# Reviewing a minibinder against a Rieske domain-containing protein

A loop tryptophan, flanked by proline and histidine, marks the binding site on this Rieske domain-containing protein from Alphaproteobacteria. The starting design, a 76-residue minibinder, lays its first and second helices across that loop and its neighbors.

Target sequence: MAIPEREEILVGDAAELVEGKFKIIKQGTLNIGVTRLRDGTIRAVRNRCPHKGAAICKGIIGGTWPPSAPGDLAYDREGEILVCPWHGFEYDLKTGDELYRKVPTRLRFYEVIERERKIYLLVARGAADTQDSDASAA

Starting binder sequence: GELSEETREDIEHLNLFVEQLRFRLRHGKISKEDMFIYIRFLMNSIDELPLSDHPAVAELRRKAEELRAEARRYFQ

In silico complex, binder last:
Amino acid sequence: MAIPEREEILVGDAAELVEGKFKIIKQGTLNIGVTRLRDGTIRAVRNRCPHKGAAICKGIIGGTWPPSAPGDLAYDREGEILVCPWHGFEYDLKTGDELYRKVPTRLRFYEVIERERKIYLLVARGAADTQDSDASAA
Amino acid sequence: GELSEETREDIEHLNLFVEQLRFRLRHGKISKEDMFIYIRFLMNSIDELPLSDHPAVAELRRKAEELRAEARRYFQ
Repeated sequence: MAIPEREEILVGDAAELVEGKFKIIKQGTLNIGVTRLRDGTIRAVRNRCPHKGAAICKGIIGGTWPPSAPGDLAYDREGEILVCPWHGFEYDLKTGDELYRKVPTRLRFYEVIERERKIYLLVARGAADTQDSDASAA
Repeated sequence: GELSEETREDIEHLNLFVEQLRFRLRHGKISKEDMFIYIRFLMNSIDELPLSDHPAVAELRRKAEELRAEARRYFQ
């Protein structure tokens, strides 16, 4: 029997995923935060800030104030923005991209499967040792 | 000694982060628990800066301590 190139890791019941909070999965060297966005999308994020390796999933999931004229400030995108706890870098949880930076970094996402009301992470076989890479595929 | 470019950038980002947290606090866009978790992380980040006795680092720490005092007043 051929050994699959990828393996599934159980996250838990889909009902356990609460908007605005991460469920943390630590297994071997994997350290991944899983959350549900307001639009129902499930996002799995490497719990390591691209800048200096902070446990970024300890940060808040909130909104942001897009650049504007001083009198036009408006809070927007609540539930979509992850704020790194070390330096306050803001990341778009829909795209992974850092906001408002000339040379943006990017979050690493993992593929998520929902099957029979359970959530699974899909990771490369042997990837209990997650590789550091800015170029990781979602 | 002079600060490296990397350290100057870190100090700049941490100063912006202090003001970001103050802004979130004043607009009610952060919970009490999250505010103090972030302040703890902020203080740790400042403590890890090289040249901890440099005036720019001392000023940043002072601002972070003022933010903490403001947060304490805001939440009780």

All structures and binding effects here are computed; none of these binders has been made or tested.

## Phe23Arg

Phe23Arg is predicted to be strongly favorable and becomes the baseline, the design on which subsequent candidates are built. In the first helix, phenylalanine rests against target Trp65 and Leu73. Arginine keeps Trp65, leaves Leu73 and hydrogen-bonds to the target's Gly71 backbone. A flexible polar chain may suit this spot better than an aromatic ring.

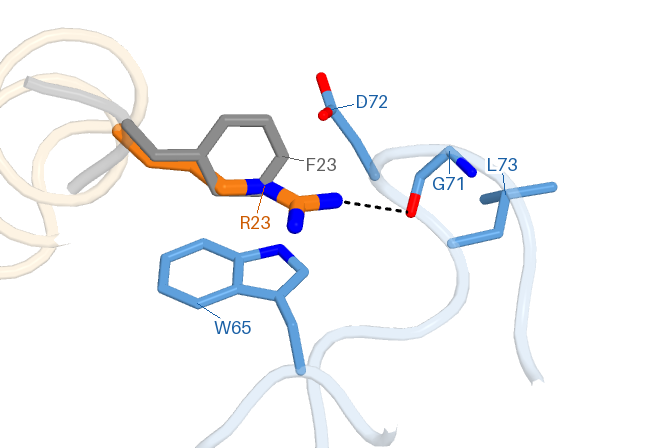
Phe23Arg, with the old side chain gray, the new one orange, and target Trp65, Gly71, Asp72 and Leu73 blue. The close-ups each come from a single predicted structure, whose polar contacts are dashed; the text counts only contacts that most of the models share.

## Met35Ile

With Met35Ile, predicted affinity holds, and the baseline stays. Neither side chain at this second-helix position makes steady contact with the target.

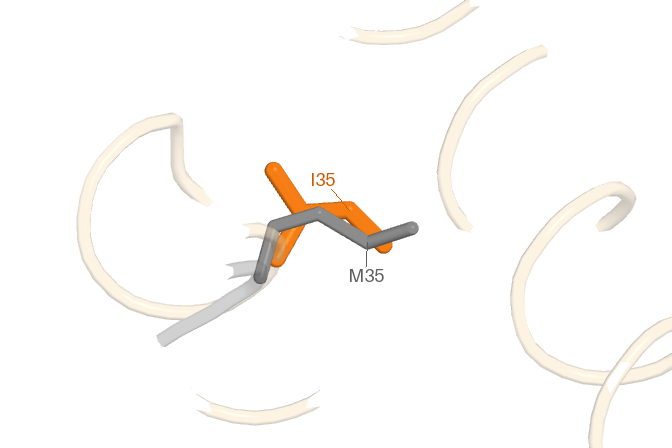
Met35Ile, with no target residue close enough to draw.

## Leu14Arg/Phe17Ile/His27Ala

According to the structural model, Leu14Arg/Phe17Ile/His27Ala greatly decreases binding, and it is dropped. Along the first helix, arginine only grazes target His87, isoleucine loses the ring's contacts with target Pro85 and Trp86, and alanine gives up a hydrogen bond to target Asp72. The binder shifts and loses its salt bridges to target Lys52. No single mutation can be blamed.

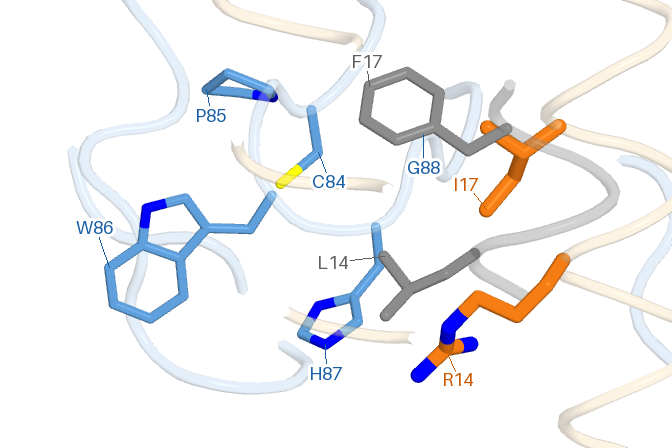
Phe17Ile and Leu14Arg beside target Pro85, Trp86 and His87.

## Phe17Met/His27Thr/Tyr38Asp

The Phe17Met/His27Thr/Tyr38Asp candidate is predicted to associate far less readily than the baseline and is set aside. It cannot be placed reliably on the target, so its contacts are unknown. Removing rings near target Pro85 and Trp65 while introducing a charge near Ile60 plausibly disrupts the nonpolar interface.

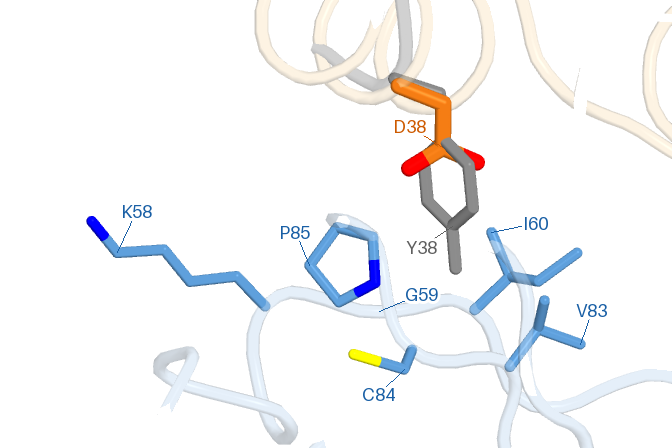
Tyr38Asp laid onto the earlier design's pose, near target Ile60, Val83 and Pro85.

## Glu5Pro/Tyr38Met/Ser45Asn

The prediction for Glu5Pro/Tyr38Met/Ser45Asn is favorable, and all three mutations enter the baseline. In the second helix, methionine retains contact with target Gly59, Ile60 and Pro85, without tyrosine's backbone hydrogen bonds. Asparagine hydrogen-bonds to the backbone of target Trp86, a residue that serine scarcely reaches. Binder Pro5 has no steady partner. Flexible packing or the new bond could explain the gain, but neither is isolated.

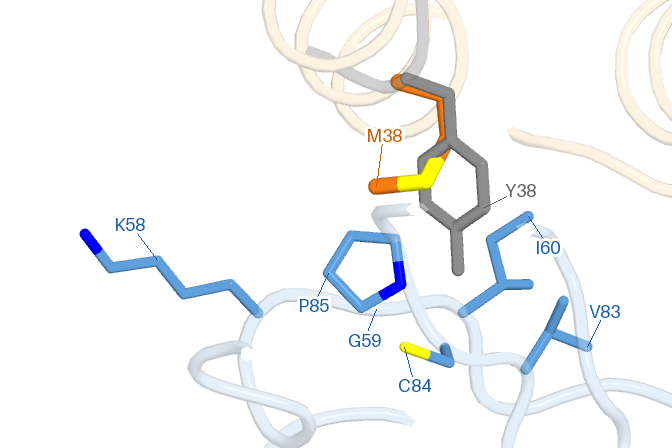
Tyr38Met beside target Gly59, Ile60, Val83 and Pro85.

## Glu12Val/Phe41Leu/Leu51Arg

After Glu12Val/Phe41Leu/Leu51Arg, computed affinity is about the same, and the baseline stands. Binder positions 12 and 51 lack steady target contacts. In the second helix, Phe41 touches target Lys58, Pro85 and Trp86, whereas leucine keeps only Pro85. Binder Asn45 loses its hydrogen bond, perhaps offset by a new one from binder Asp10 to target His87.

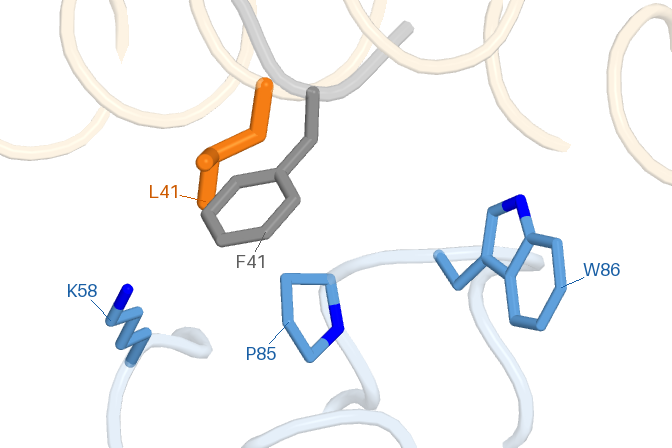
Phe41Leu beside target Lys58, Pro85 and Trp86.

## Arg23Gln

In the model, Arg23Gln leaves binding essentially unaffected, so arginine stays. Both side chains lie against target Trp65, and arginine's bond to target Gly71 is already absent from this baseline. The positive charge therefore appears dispensable.

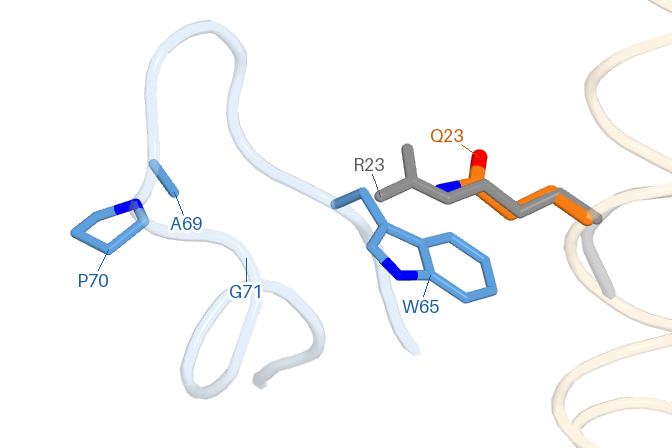
Arg23Gln near target Trp65, Pro70 and Gly71.

## Asp10Glu/Phe41Trp

The Asp10Glu/Phe41Trp candidate is expected to bind less readily than the baseline and is not kept. In the first helix, the longer acid trades a salt bridge with target Lys52 for a hydrogen bond to His87. Tryptophan retains target Pro85 and Trp86 but loses Lys58. Either the lost charge pair or the bulkier ring could be responsible.

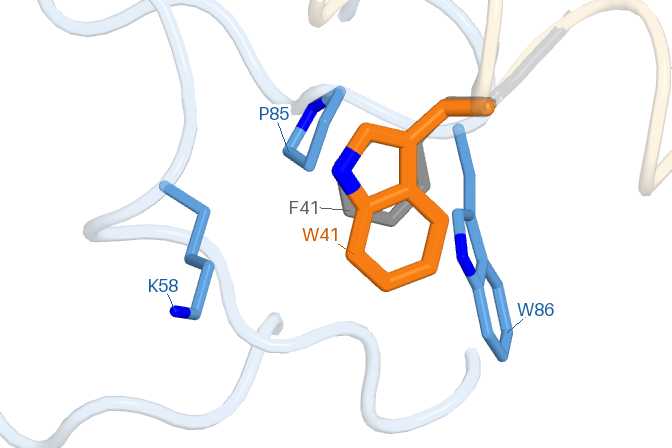
Phe41Trp beside target Lys58, Pro85 and Trp86.

## Glu6Gln/Ile30Thr/Phe41Tyr

Glu6Gln/Ile30Thr/Phe41Tyr is computed to be strongly unfavorable and is discarded. In the binder's connecting loop, threonine nearly loses isoleucine's contact with target Ile60. Tyrosine loses target Trp86, while glutamine brushes target Lys52 where glutamate has no steady partner. Binder His27 also parts from target Asp72. Added polarity at nonpolar contacts is a plausible cause, though the individual effects are unresolved.

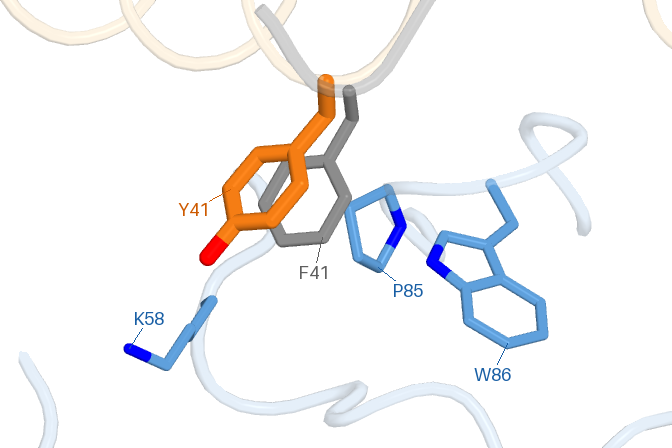
Phe41Tyr beside target Lys58, Pro85 and Trp86.

## Phe41Leu/Leu51Arg

With Phe41Leu/Leu51Arg, modelled affinity holds, and neither mutation is adopted. Binder Leu41 again touches only target Pro85, and loop position 51 still has no steady partner. This suggests that position 41 does not require an aromatic ring.

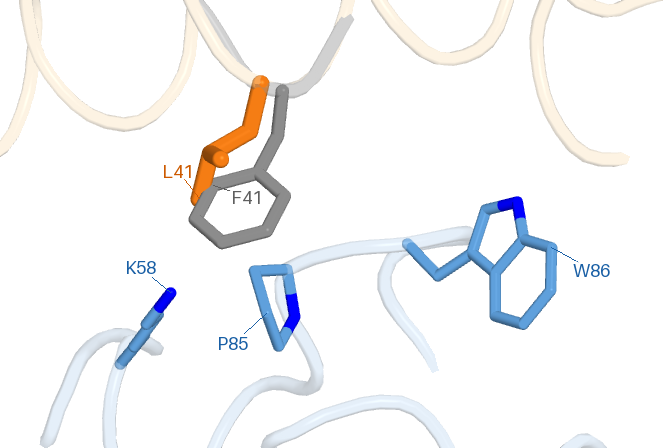
Phe41Leu with target Lys58, Pro85 and Trp86.

## Phe17Trp/Arg23Ala/Arg24Tyr

According to the model, Phe17Trp/Arg23Ala/Arg24Tyr sharply decreases binding, leaving the baseline in place. Tryptophan gains target Val83 and a hydrogen bond to the Pro85 backbone but loses Trp86. Alanine and tyrosine both still touch target Trp65. Tyrosine also preserves the bond to the target's Gly63 backbone, but cannot replace arginine's salt bridge with target Glu90. That loss may contribute, as may contacts lost by binder His27 and Lys29.

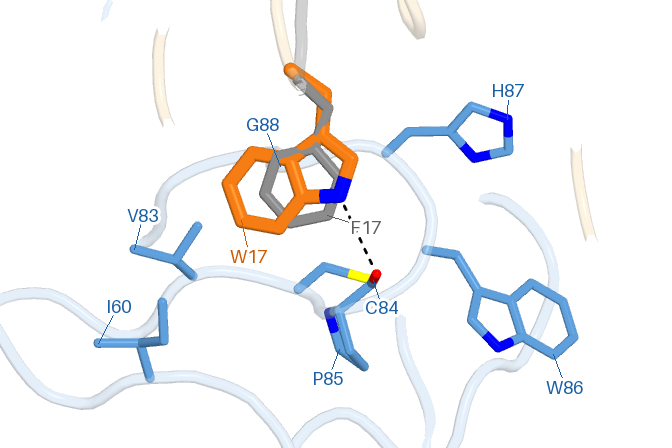
Phe17Trp near target Val83, Pro85, Trp86 and His87.

## Asp10Ser

The Asp10Ser candidate is predicted to associate about as readily as the baseline, which keeps aspartate. Serine gives up the salt bridge to target Lys52 and only skims His87, suggesting that this charge pair contributes little.

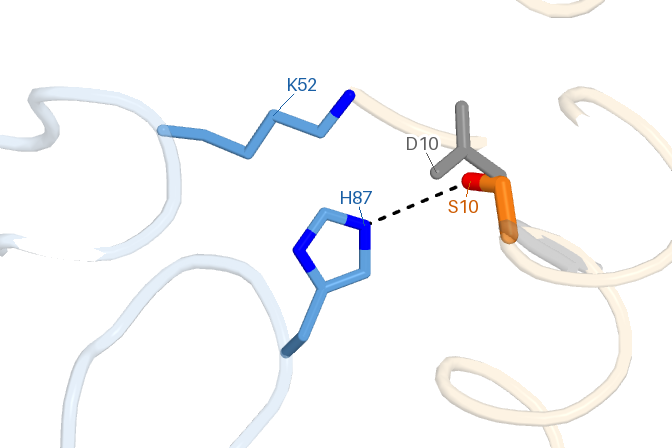
Asp10Ser near target Lys52 and His87.

## Leu14Met/Leu51Arg/Asp53Gly

Leu14Met/Leu51Arg/Asp53Gly has no clear predicted effect and is not carried forward. Methionine meets target Trp86 where leucine meets His87, and neither loop mutation makes steady target contact. Binder Asp10 gains a hydrogen bond to target His87, while binder Phe41 loses its packing and Asn45 its hydrogen bond with target Trp86. These exchanges may cancel.

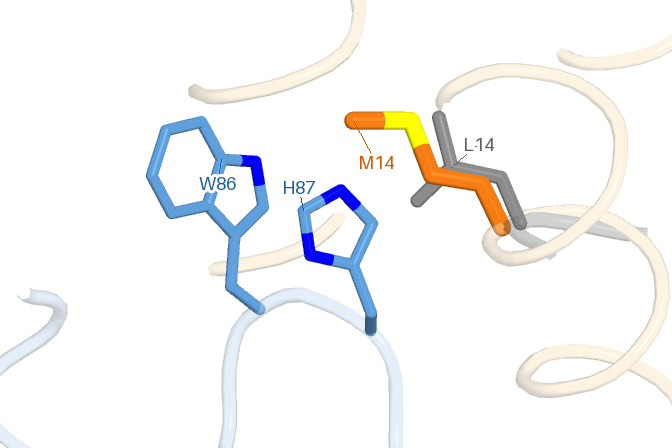
Leu14Met beside target Trp86 and His87.

## Arg24Leu

As a result of Arg24Leu, predicted affinity falls steeply, so arginine is retained. Leucine still lies against target Trp65, but can form neither the hydrogen bond to the Gly63 backbone nor the salt bridge with Glu90. Binder His27 also loses target Asp72, and a new bond from binder Gln20 to Glu90 does not compensate. As tyrosine also lacks the salt bridge, arginine's charge looks important.

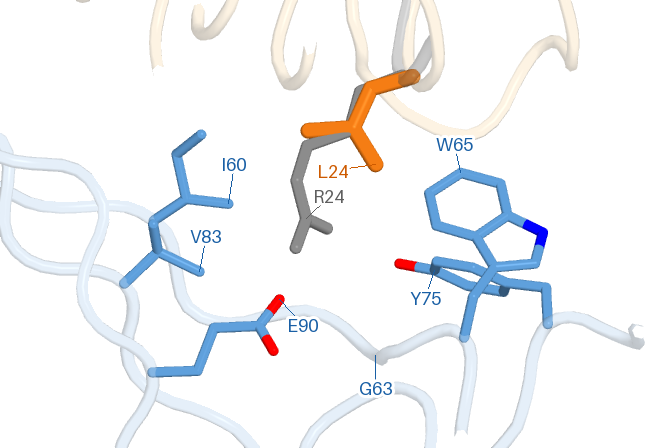
Arg24Leu near target Gly63, Trp65 and Glu90.

## Leu14Met/Phe41Leu

The model indicates that Leu14Met/Phe41Leu increases binding, and both mutations join the baseline. Position 14 switches from target His87 to Trp86, while position 41 releases Trp86 and keeps target Lys58 and Pro85. Binder Phe17 gains target Val83 and binder Asp10 bonds to His87, although binder His27 and Asn45 lose hydrogen bonds.

The new side chains may complement each other around target Trp86. However, their earlier neutral results all include Leu51Arg, which could have masked a benefit.

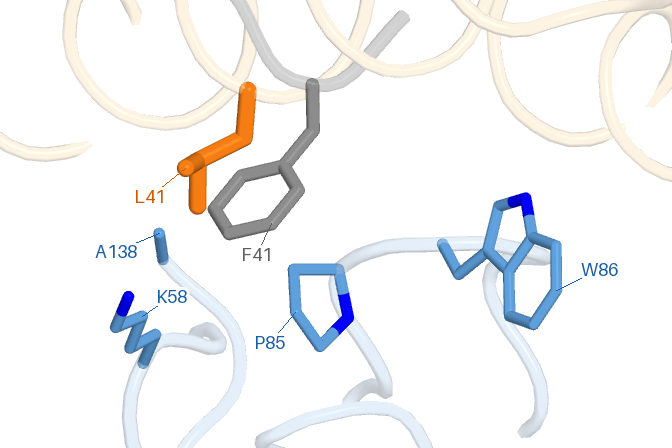
Phe41Leu near target Lys58, Pro85, Trp86 and Ala138.

## His13Tyr

The His13Tyr candidate is expected to bind about as readily as the baseline, so histidine stays. Both rings reach from the first helix to target His87 and Phe89, and tyrosine adds target His51. Binder Glu9 gains a salt bridge to target Lys52 while binder Phe17 loses target Trp86, possibly an even trade.

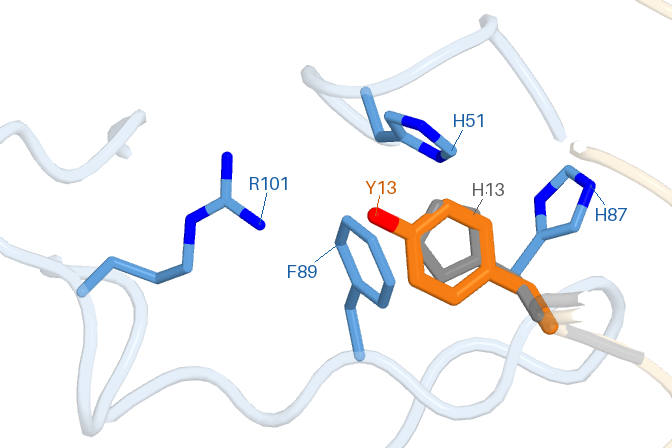
His13Tyr near target His51, His87, Phe89 and Arg101.

## Phe17Gln

Phe17Gln is predicted to be strongly unfavorable and is dropped. Phenylalanine spans target Val83 and the loop from Pro85 to Gly88. Glutamine keeps His87 and Gly88 and hydrogen-bonds to the target's Cys84 and Pro85 backbones, but covers less of this surface. Those bonds apparently cannot replace the ring's broad nonpolar contact.

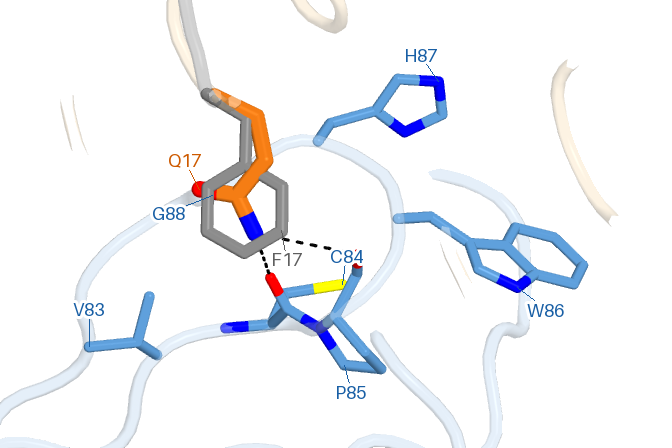
Phe17Gln beside the target stretch from Val83 to Gly88.

## Arg23Lys

With Arg23Lys, computed affinity holds, and the baseline is unchanged. Lysine rests against target Trp65 as arginine and glutamine do, consistent with a position that accepts various long polar side chains.

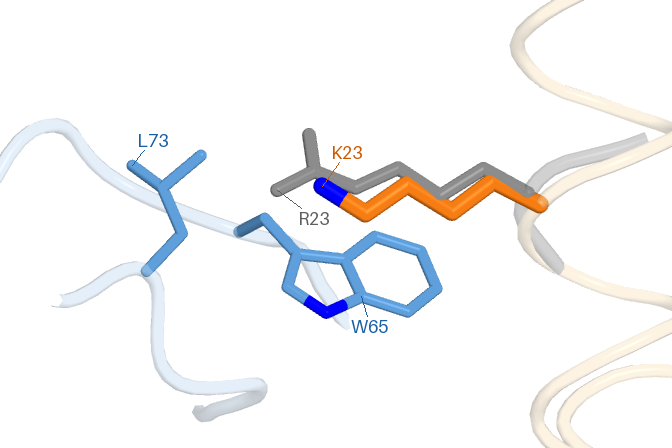
Arg23Lys beside target Trp65 and Leu73.

## The resulting design and what the target wants

The best design carries Glu5Pro/Leu14Met/Phe23Arg/Tyr38Met/Phe41Leu/Ser45Asn. It is predicted to bind far better than the starting design, through a confidently modelled interface.

Final binder sequence: GELSPETREDIEHMNLFVEQLRRRLRHGKISKEDMFIMIRLLMNNIDELPLSDHPAVAELRRKAEELRAEARRYFQ

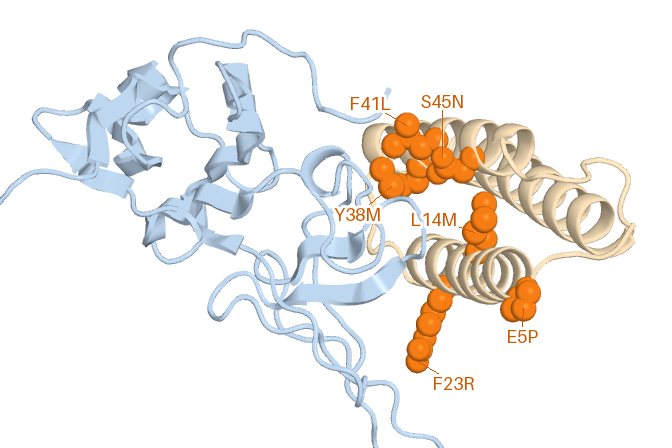
The final complex, with the target pale blue, the binder pale orange and side chains that differ from the start as orange spheres.

The predictions favor a binder anchored by Phe17, spread across the target's Pro85 to Gly88 loop, and Arg24, paired with target Glu90 beside Trp65. At binder position 23 they prefer a long polar side chain to phenylalanine, with arginine, glutamine and lysine about equal. Single mutations support each of these preferences.

Grouped mutations suggest flexible nonpolar side chains around the same loop: binder Met14 against target Trp86, Met38 against target Ile60 and Pro85, and Leu41 against target Lys58 and Pro85. Binder Asn45 and Ile30 seem worth keeping, though neither is isolated. Binder positions 10, 13 and 35 tolerate serine, tyrosine and isoleucine, respectively.

The predictions argue most clearly against trading the binder's Phe17 ring for hydrogen bonds or removing the charge of Arg24. More tentatively, they disfavor charges at binder positions 14 and 38, and tyrosine or tryptophan at 41.